A lone tryptophan sits on a helix of the DUF5062 domain-containing protein from Agarivorans, in a site that mixes hydrophobic side chains with glutamines, lysines and arginines. That site was the target for a series of variants of a 90-residue helical minibinder.

The target: MKKYKHEAQLLKKALQIGEVYALQRGFAKFPPGISEKDKVEALYMLLAEDKRLTPLPKDKITGPEMRHKLVLWLANQLPKDHELLDG

The starting binder: MSKIEILKQILFEVGKEVMGDVLSEETIKWIAENVKNAYENGREPYEDAIIAFAAVATPTAAYENGVSEEKQDELFEEFYKRVKKRLAEQ

Predicted starting complex, target first:
């Protein structure tokens, strides 16, 4: 898996956008104190179900792989010259 | 009016201009409000909020009204461009 130089920053943005996406899809607001792991899993599953990202093979659904898929989902929506897309 | 409220109004107005044929005004208003709530403590110039609106609105248009992926991309780009212009004029 080839990561962006700014992978962590991209993930943070993807999670924030994903929360609004989930609200629009009719889900309850994530509880305060939800772990990043749980938020990543929930958003990955929602976006995969909605075909907004290409799902991982079942035996490859791991924390690092799910995080990277969310990063790619965000990165594909940023302007091509966005500073976070270096690397 | 606060800067985040001004942004919400711009998102709503531009959303209606660009996506009013494929999303109801009520849906556009709801998305703008949710984006405002999610980004009100963020840093200016609110670039992430603009992207968030488009990233939520264009799939909603696909889901509710069959808008193609190509059209979703066109709506995203036009929306983004117009909001940036409106913000530059503030």
């Amino acid at each position: 898996m080839k990561k962006y130089k700014h992978e962590a920053q991209l993930l943070k943005k993807a999670l924030q956008i994903g929360e609004v996406y989930a609200l629009q899809r009719g889900f309850a607001k994530f509880p305060p104190g939800i772990s990043e792991k749980d938020k990543v899993e929930a958003l990955y599953m929602l976006l995969a179900e909605d075909k907004r990202l290409t799902p991982l093979p079942k035996d490859k659904i791991t924390g690092p792989e799910m995080r990277h898929k969310l990063v790619l989902w965000l990165a594909n929506q940023l302007p091509k010259d966005h500073e976070l897309l270096d690397g | 009016m606060s800067k985040i409220e001004i942004l919400k109004q711009i998102l709503f107005e531009v959303g209606k201009e660009v996506m009013g044929d494929v999303l109801s005004e009520e849906t556009i208003k709801w998305i703008a409000e949710n984006v405002k709530n999610a980004y009100e403590n963020g840093r200016e110039p609110y670039e992430d909020a603009i992207i968030a609106f488009a990233a939520v609105a264009t799939p909603t248009a696909a889901y509710e009204n069959g808008v193609s992926e190509e059209k979703q991309d066109e709506l995203f780009e036009e929306f983004y461009k117009r909001v940036k212009k409106r913000l530059a004029e503030q």

Every structure and change in binding described here was computed, not measured. Each candidate made its edits to the running best, initially the starting binder.

## Candidate 1: D48P + E64R

With D48P + E64R in place, the binder was predicted to underperform the running best by far. On helix 3, D48 had formed a salt bridge with target K13, while E64 only grazed target Q24. The variant could not be placed reliably, perhaps because proline both removes the charge and strains a helix.

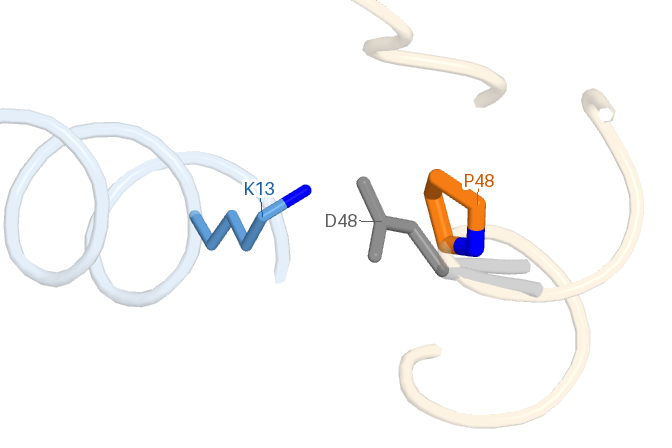
D48P beside target K13, overlaid on the earlier pose, with the old side chain gray, the new one orange and target residues blue. Each close-up shows one of several predicted models, with close polar atoms joined by dashes; some don't hold up in repeat predictions, and the text doesn't count them.

## Candidate 2: T60Y + A62W

Judged against the running best, the T60Y + A62W variant's predicted hold was far looser. T60 had rested against target Q24, and A62 had brushed target R52. No dependable pose emerged; the large rings may have crowded this face of helix 3.

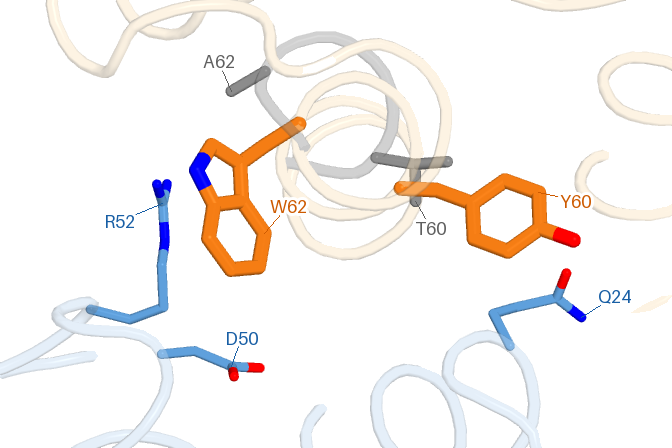
T60Y + A62W with target Q24, D50 and R52.

## Candidate 3: V56T + Y63P

The V56T + Y63P variant was one to drop, predicted to bind much worse. V56 had nestled among target V20, Y21 and Q24, and Y63 had lain against target R25. A polar group in that largely hydrophobic spot, or a proline in helix 3, could explain why the model found no convincing fit.

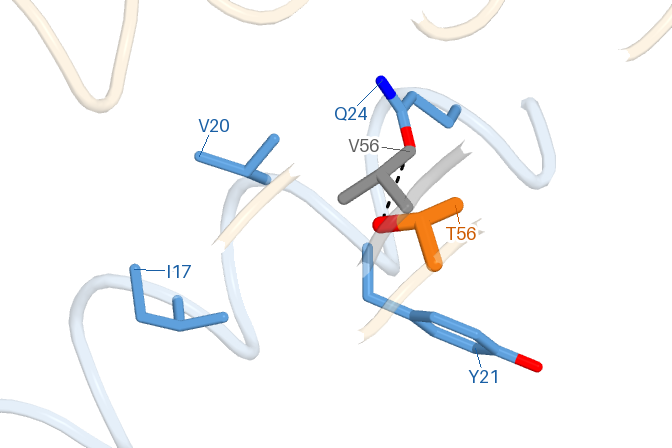
V56T among target I17, V20, Y21 and Q24.

## Candidate 4: P59M + Q72E

Owing to P59M + Q72E, the modelled complex weakened sharply. P59 on helix 3 had touched target Y21 and R52, and Q72 on helix 4 had hydrogen-bonded to that arginine. Glutamate might seem a natural partner for it, but without a trustworthy pose the cause stayed unclear.

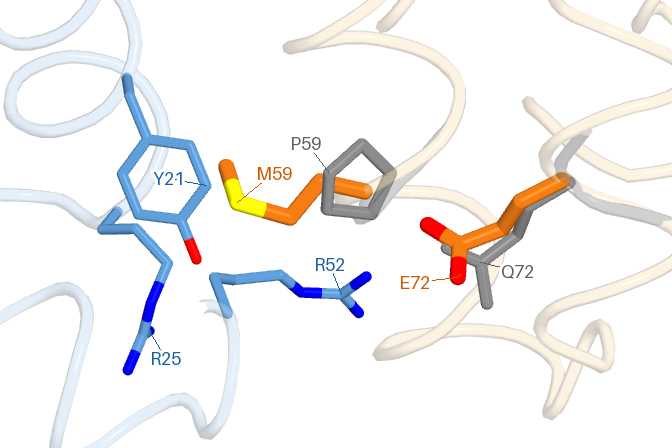
P59M + Q72E overlaid on the earlier pose, with target Y21, R25 and R52.

## Candidate 5: Y39S + Y63W

With Y39S + Y63W, predicted binding fell far short of the running best. Y39 on helix 2 had leaned on target Q16, and Y63 on target R25. One side chain shrank and the other grew, and the uncertain placement left their effects inseparable.

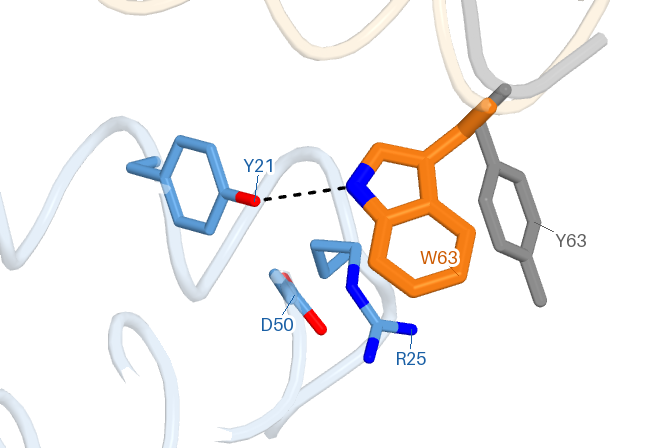
Y63W near target Y21, R25 and D50.

## Candidate 6: E44I + P59N

The E44I + P59N variant's predicted hold was firmer, and it became the running best. Loop residue E44 had lacked a steady partner, whereas I44 packed against target Q16. N59 kept proline's contact with target Y21, reached the tryptophan W73, and hydrogen-bonded to target R52, W73 and Q77. Its amide can both donate and accept hydrogen bonds, which plausibly suited this polar cluster, though either edit could have driven the gain.

Elsewhere, binder N34 gained a hydrogen bond to target Q24, and binder R43 made a backbone hydrogen bond to target Q16 while coming close to the target's like-charged K29. Binder A38 and Y39 let go of target Q16, and binder T60 of target Q24.

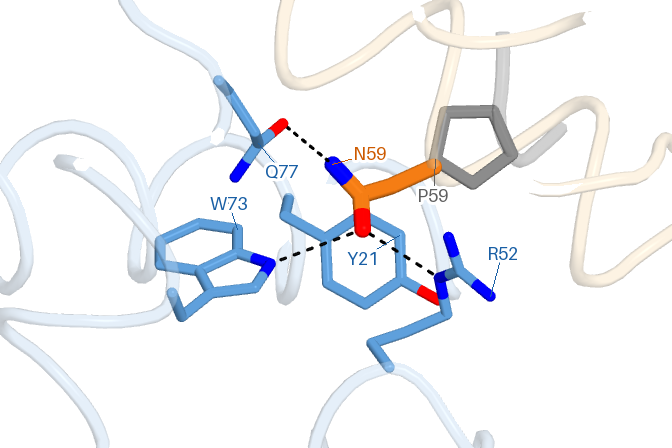
P59N with target Y21, R52, W73 and Q77.

## Candidate 7: A38D + Y63E

The A38D + Y63E variant was dropped, with far worse computed binding. In the running best, A38 on helix 2 skimmed target V20, while Y63 hydrogen-bonded to target R25 and packed against it and D50. The new pose was unresolved, but acids may have been unwelcome beside a valine and an aspartate.

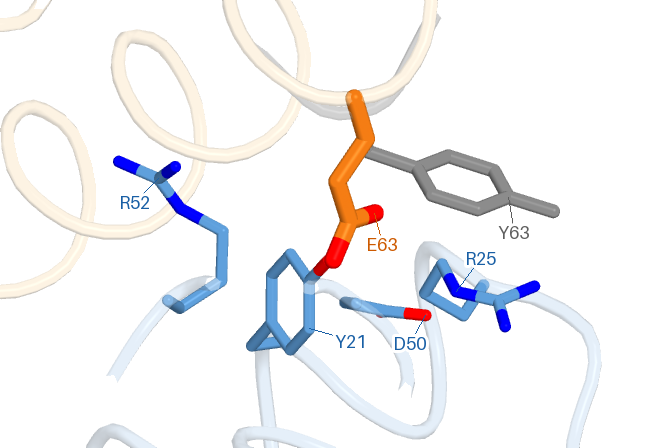
Y63E overlaid on the earlier pose, with target Y21, R25, D50 and R52.

## Candidate 8: W30H + N59K

After W30H + N59K, the modelled complex stayed about as strong, and the edits were not kept. On helix 2, H30 turned a faint contact with target Q24 into packing and a hydrogen bond. K59 lay against target Y21, R52 and Q77 but hydrogen-bonded only to Q77, and binder Q72 lost its bond to target R52. Gains and losses may have cancelled.

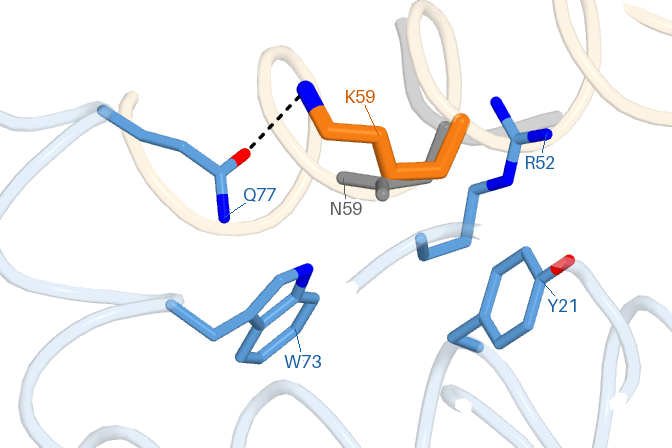
N59K with target Y21, R52, W73 and Q77.

## Candidate 9: N59Y + Y63W

With N59Y + Y63W in place, the binder was predicted to trail the running best badly. Bulkier rings replaced N59, with its hydrogen bonds around target W73, and Y63, with its bond to target R25. No credible pose remained. Y63W had now featured in two steep losses, though never alone.

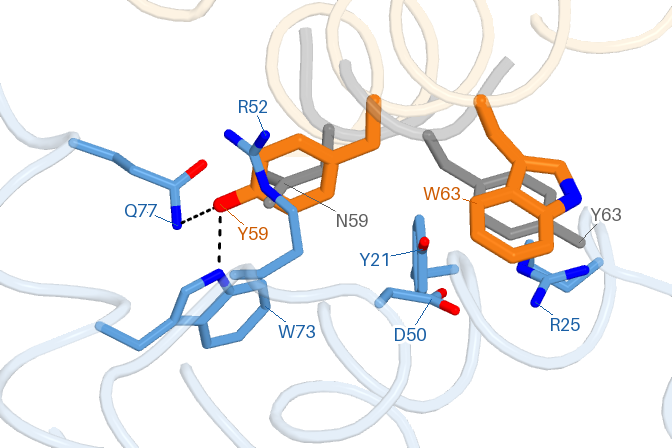
N59Y + Y63W with target Y21, R25, D50, R52, W73 and Q77.

## Candidate 10: D48L + N59L

Against the running best, the D48L + N59L variant's computed grip was far looser. The binder adopted a different pose, with L48 on target Y21 and W73, and L59 on target Q9, K13 and L84. Leucine can supply neither D48's salt bridge nor N59's hydrogen bonds, suggesting that those polar contacts had helped set the orientation.

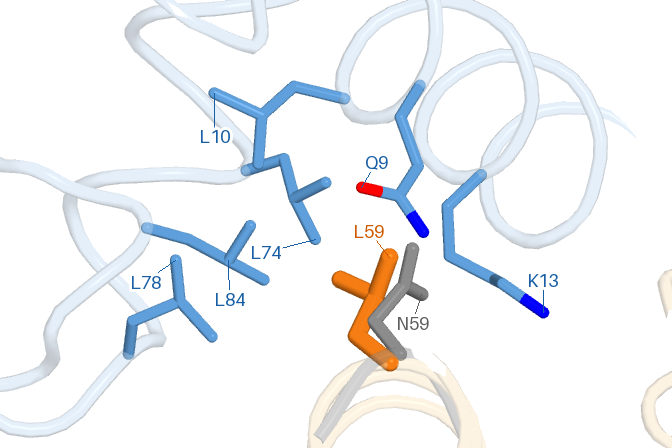
N59L near target Q9, K13 and L84, with the old binder overlaid on the new pose.

## Candidate 11: F76L + Y80F

The F76L + Y80F variant was discarded, predicted to bind far worse. On helix 4, F76 had packed against target Q77 and Y80 against target P79. The edits were chemically mild, removing a ring and a hydroxyl respectively, yet the model could no longer position the binder with confidence.

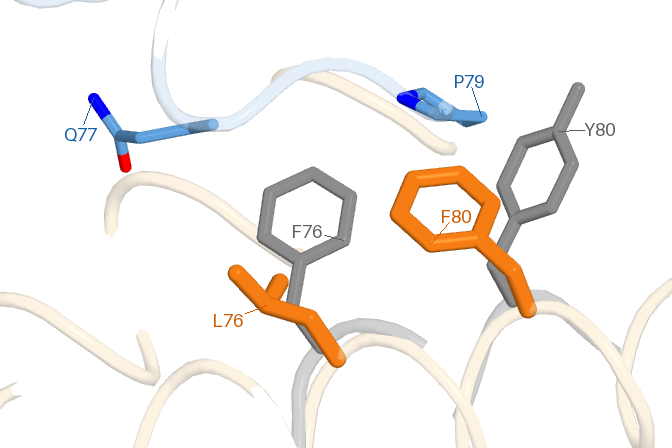
F76L + Y80F overlaid on the earlier pose, with target Q77 and P79.

## Candidate 12: I31S + A38F

Owing to I31S + A38F, the predicted complex weakened. On helix 2, S31 traded packing against target Q24 for a hydrogen bond, and F38 spread over target E19, V20 and L23. Binder I51 and Y80 also gained contacts, so the interface offered no clear explanation for the loss.

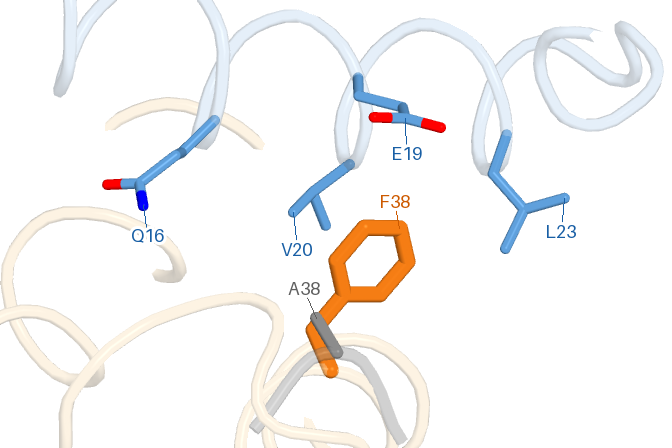
A38F with target Q16, E19, V20 and L23.

## Candidate 13: A55T + N59W

Carrying A55T + N59W, the binder fell far below the running best in predicted binding. A55 on helix 3 had only grazed target I17 and Q77, near N59's hydrogen bonds. Both replacements were larger, so crowding was plausible, but there was no reliable pose to confirm it.

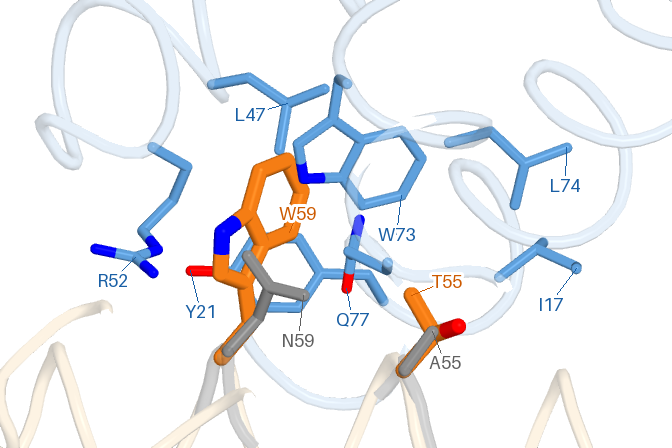
A55T + N59W overlaid on the earlier pose, with target residues including I17, Y21, R52, W73 and Q77.

## Candidate 14: Y63L + Y80F

The Y63L + Y80F variant's predicted hold was neither clearly firmer nor looser, so the running best stood. L63 lost the hydrogen bond to target R25 but still packed against it and D50. F80 stayed on target P79, and binder A55 settled against target Q77. Both hydroxyls appeared dispensable, casting suspicion on F76L in candidate 11.

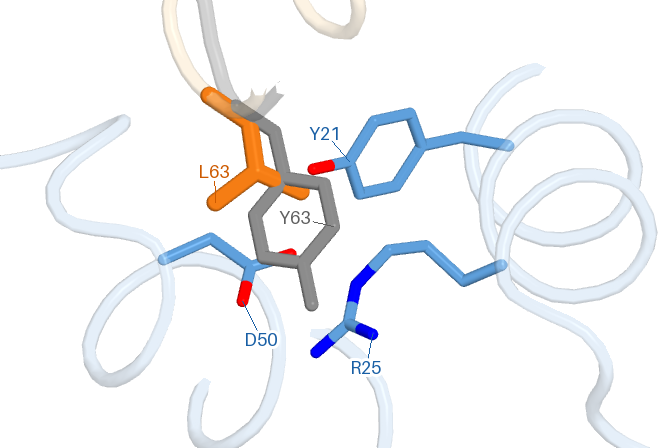
Y63L with target Y21, R25 and D50.

## Candidate 15: I31L + A62Q

The I31L + A62Q variant brought no real gain or loss in predicted binding and was set aside. L31 touched target Q24 as isoleucine had, while Q62 added a hydrogen bond to alanine's packing on target R52. An exposed hydrogen bond competes with water, which may be why the pair gained nothing.

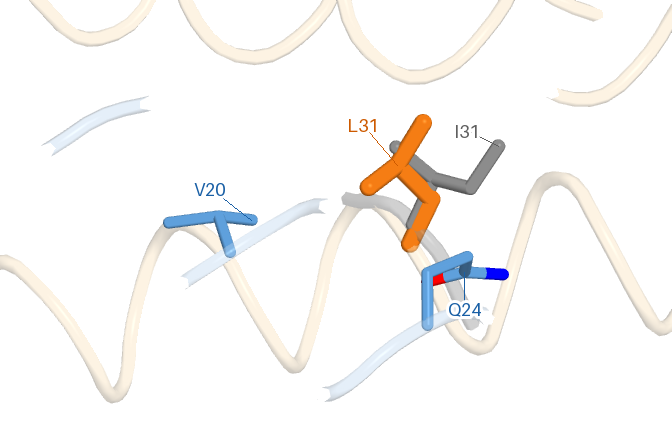
I31L with target V20 and Q24.

## Candidate 16: W30E + R43D

Owing to W30E + R43D, the modelled complex strengthened, making this the running best. E30 hydrogen-bonded to target Q24, which tryptophan had scarcely reached. In the binder's loop, R43 had formed a salt bridge with target E19 but sat near the target's positive K29. D43 paired with K29 instead and kept the backbone bond to target Q16. Turning repulsion into attraction probably helped, although neither edit was tested alone.

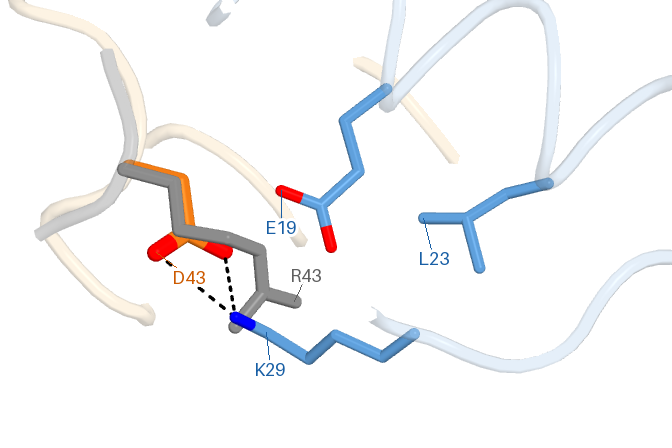
R43D with target E19, L23 and K29.

## Candidate 17: A38M + D48Y

With A38M + D48Y in place, the binder was predicted to underperform the running best by a wide margin. M38 reached beyond target V20 to E19 and L23. Y48 still touched target K13 but without the salt bridge, and binder A52 lost contact with target I17. The missing charge was a likely cause, though the bulkier M38 may have contributed.

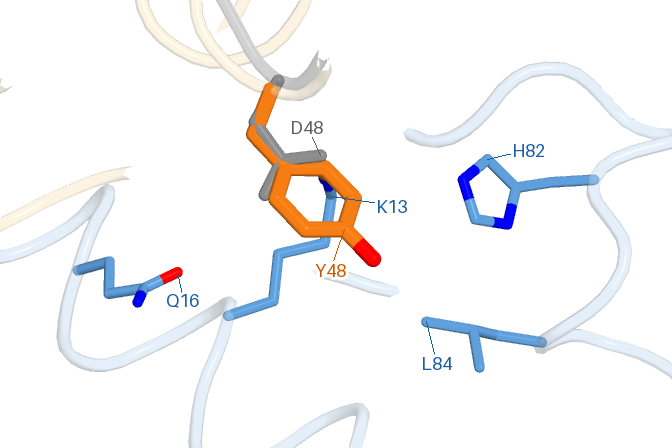
D48Y with target K13, Q16, H82 and L84.

## The design and its lessons

The best design overall was candidate 16, carrying W30E + R43D + E44I + P59N. It was predicted to bind far better than the start, with a confidently modelled interface.

Its sequence: MSKIEILKQILFEVGKEVMGDVLSEETIKEIAENVKNAYENGDIPYEDAIIAFAAVATNTAAYENGVSEEKQDELFEEFYKRVKKRLAEQ

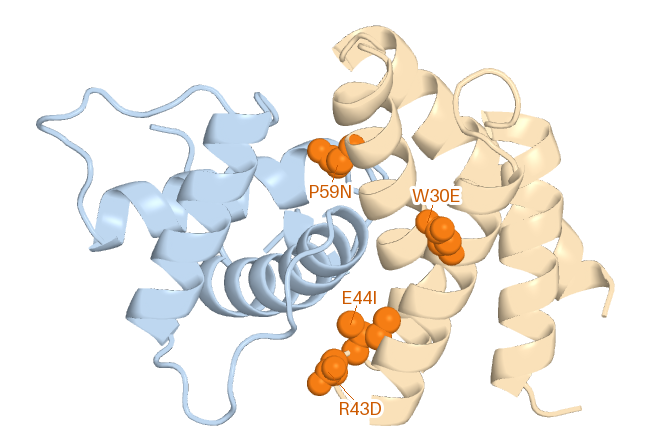
The final complex, with the target pale blue, the binder pale orange and the side chains that differ from the start as orange spheres.

The predictions favored a hydrophobic center on helix 3, with binder I51, A52 and V56 against target L78, I17, V20 and Y21. Beside it they favored asparagine at binder position 59, bonding to target R52, W73 and Q77, though lysine was tolerated in one pairing. Aspartates at binder positions 43 and 48 matched target K29 and K13.

Around the rim, the favored binder met target Q24 with polar E30 and N34 and an aliphatic residue at 31, target Q16 with I44, and target R52 with A62 and Q72. Tyrosine or leucine at binder position 63 covered target R25 and D50, while aromatic rings at 76 and 80 covered target Q77 and P79.

Because edits came in pairs, the warnings are inferences. The predictions disfavored new prolines in helix 3, losing the acid at binder position 48, large hydrophobic residues at 59, tryptophan or glutamate at 63, and replacing the small alanine at 38.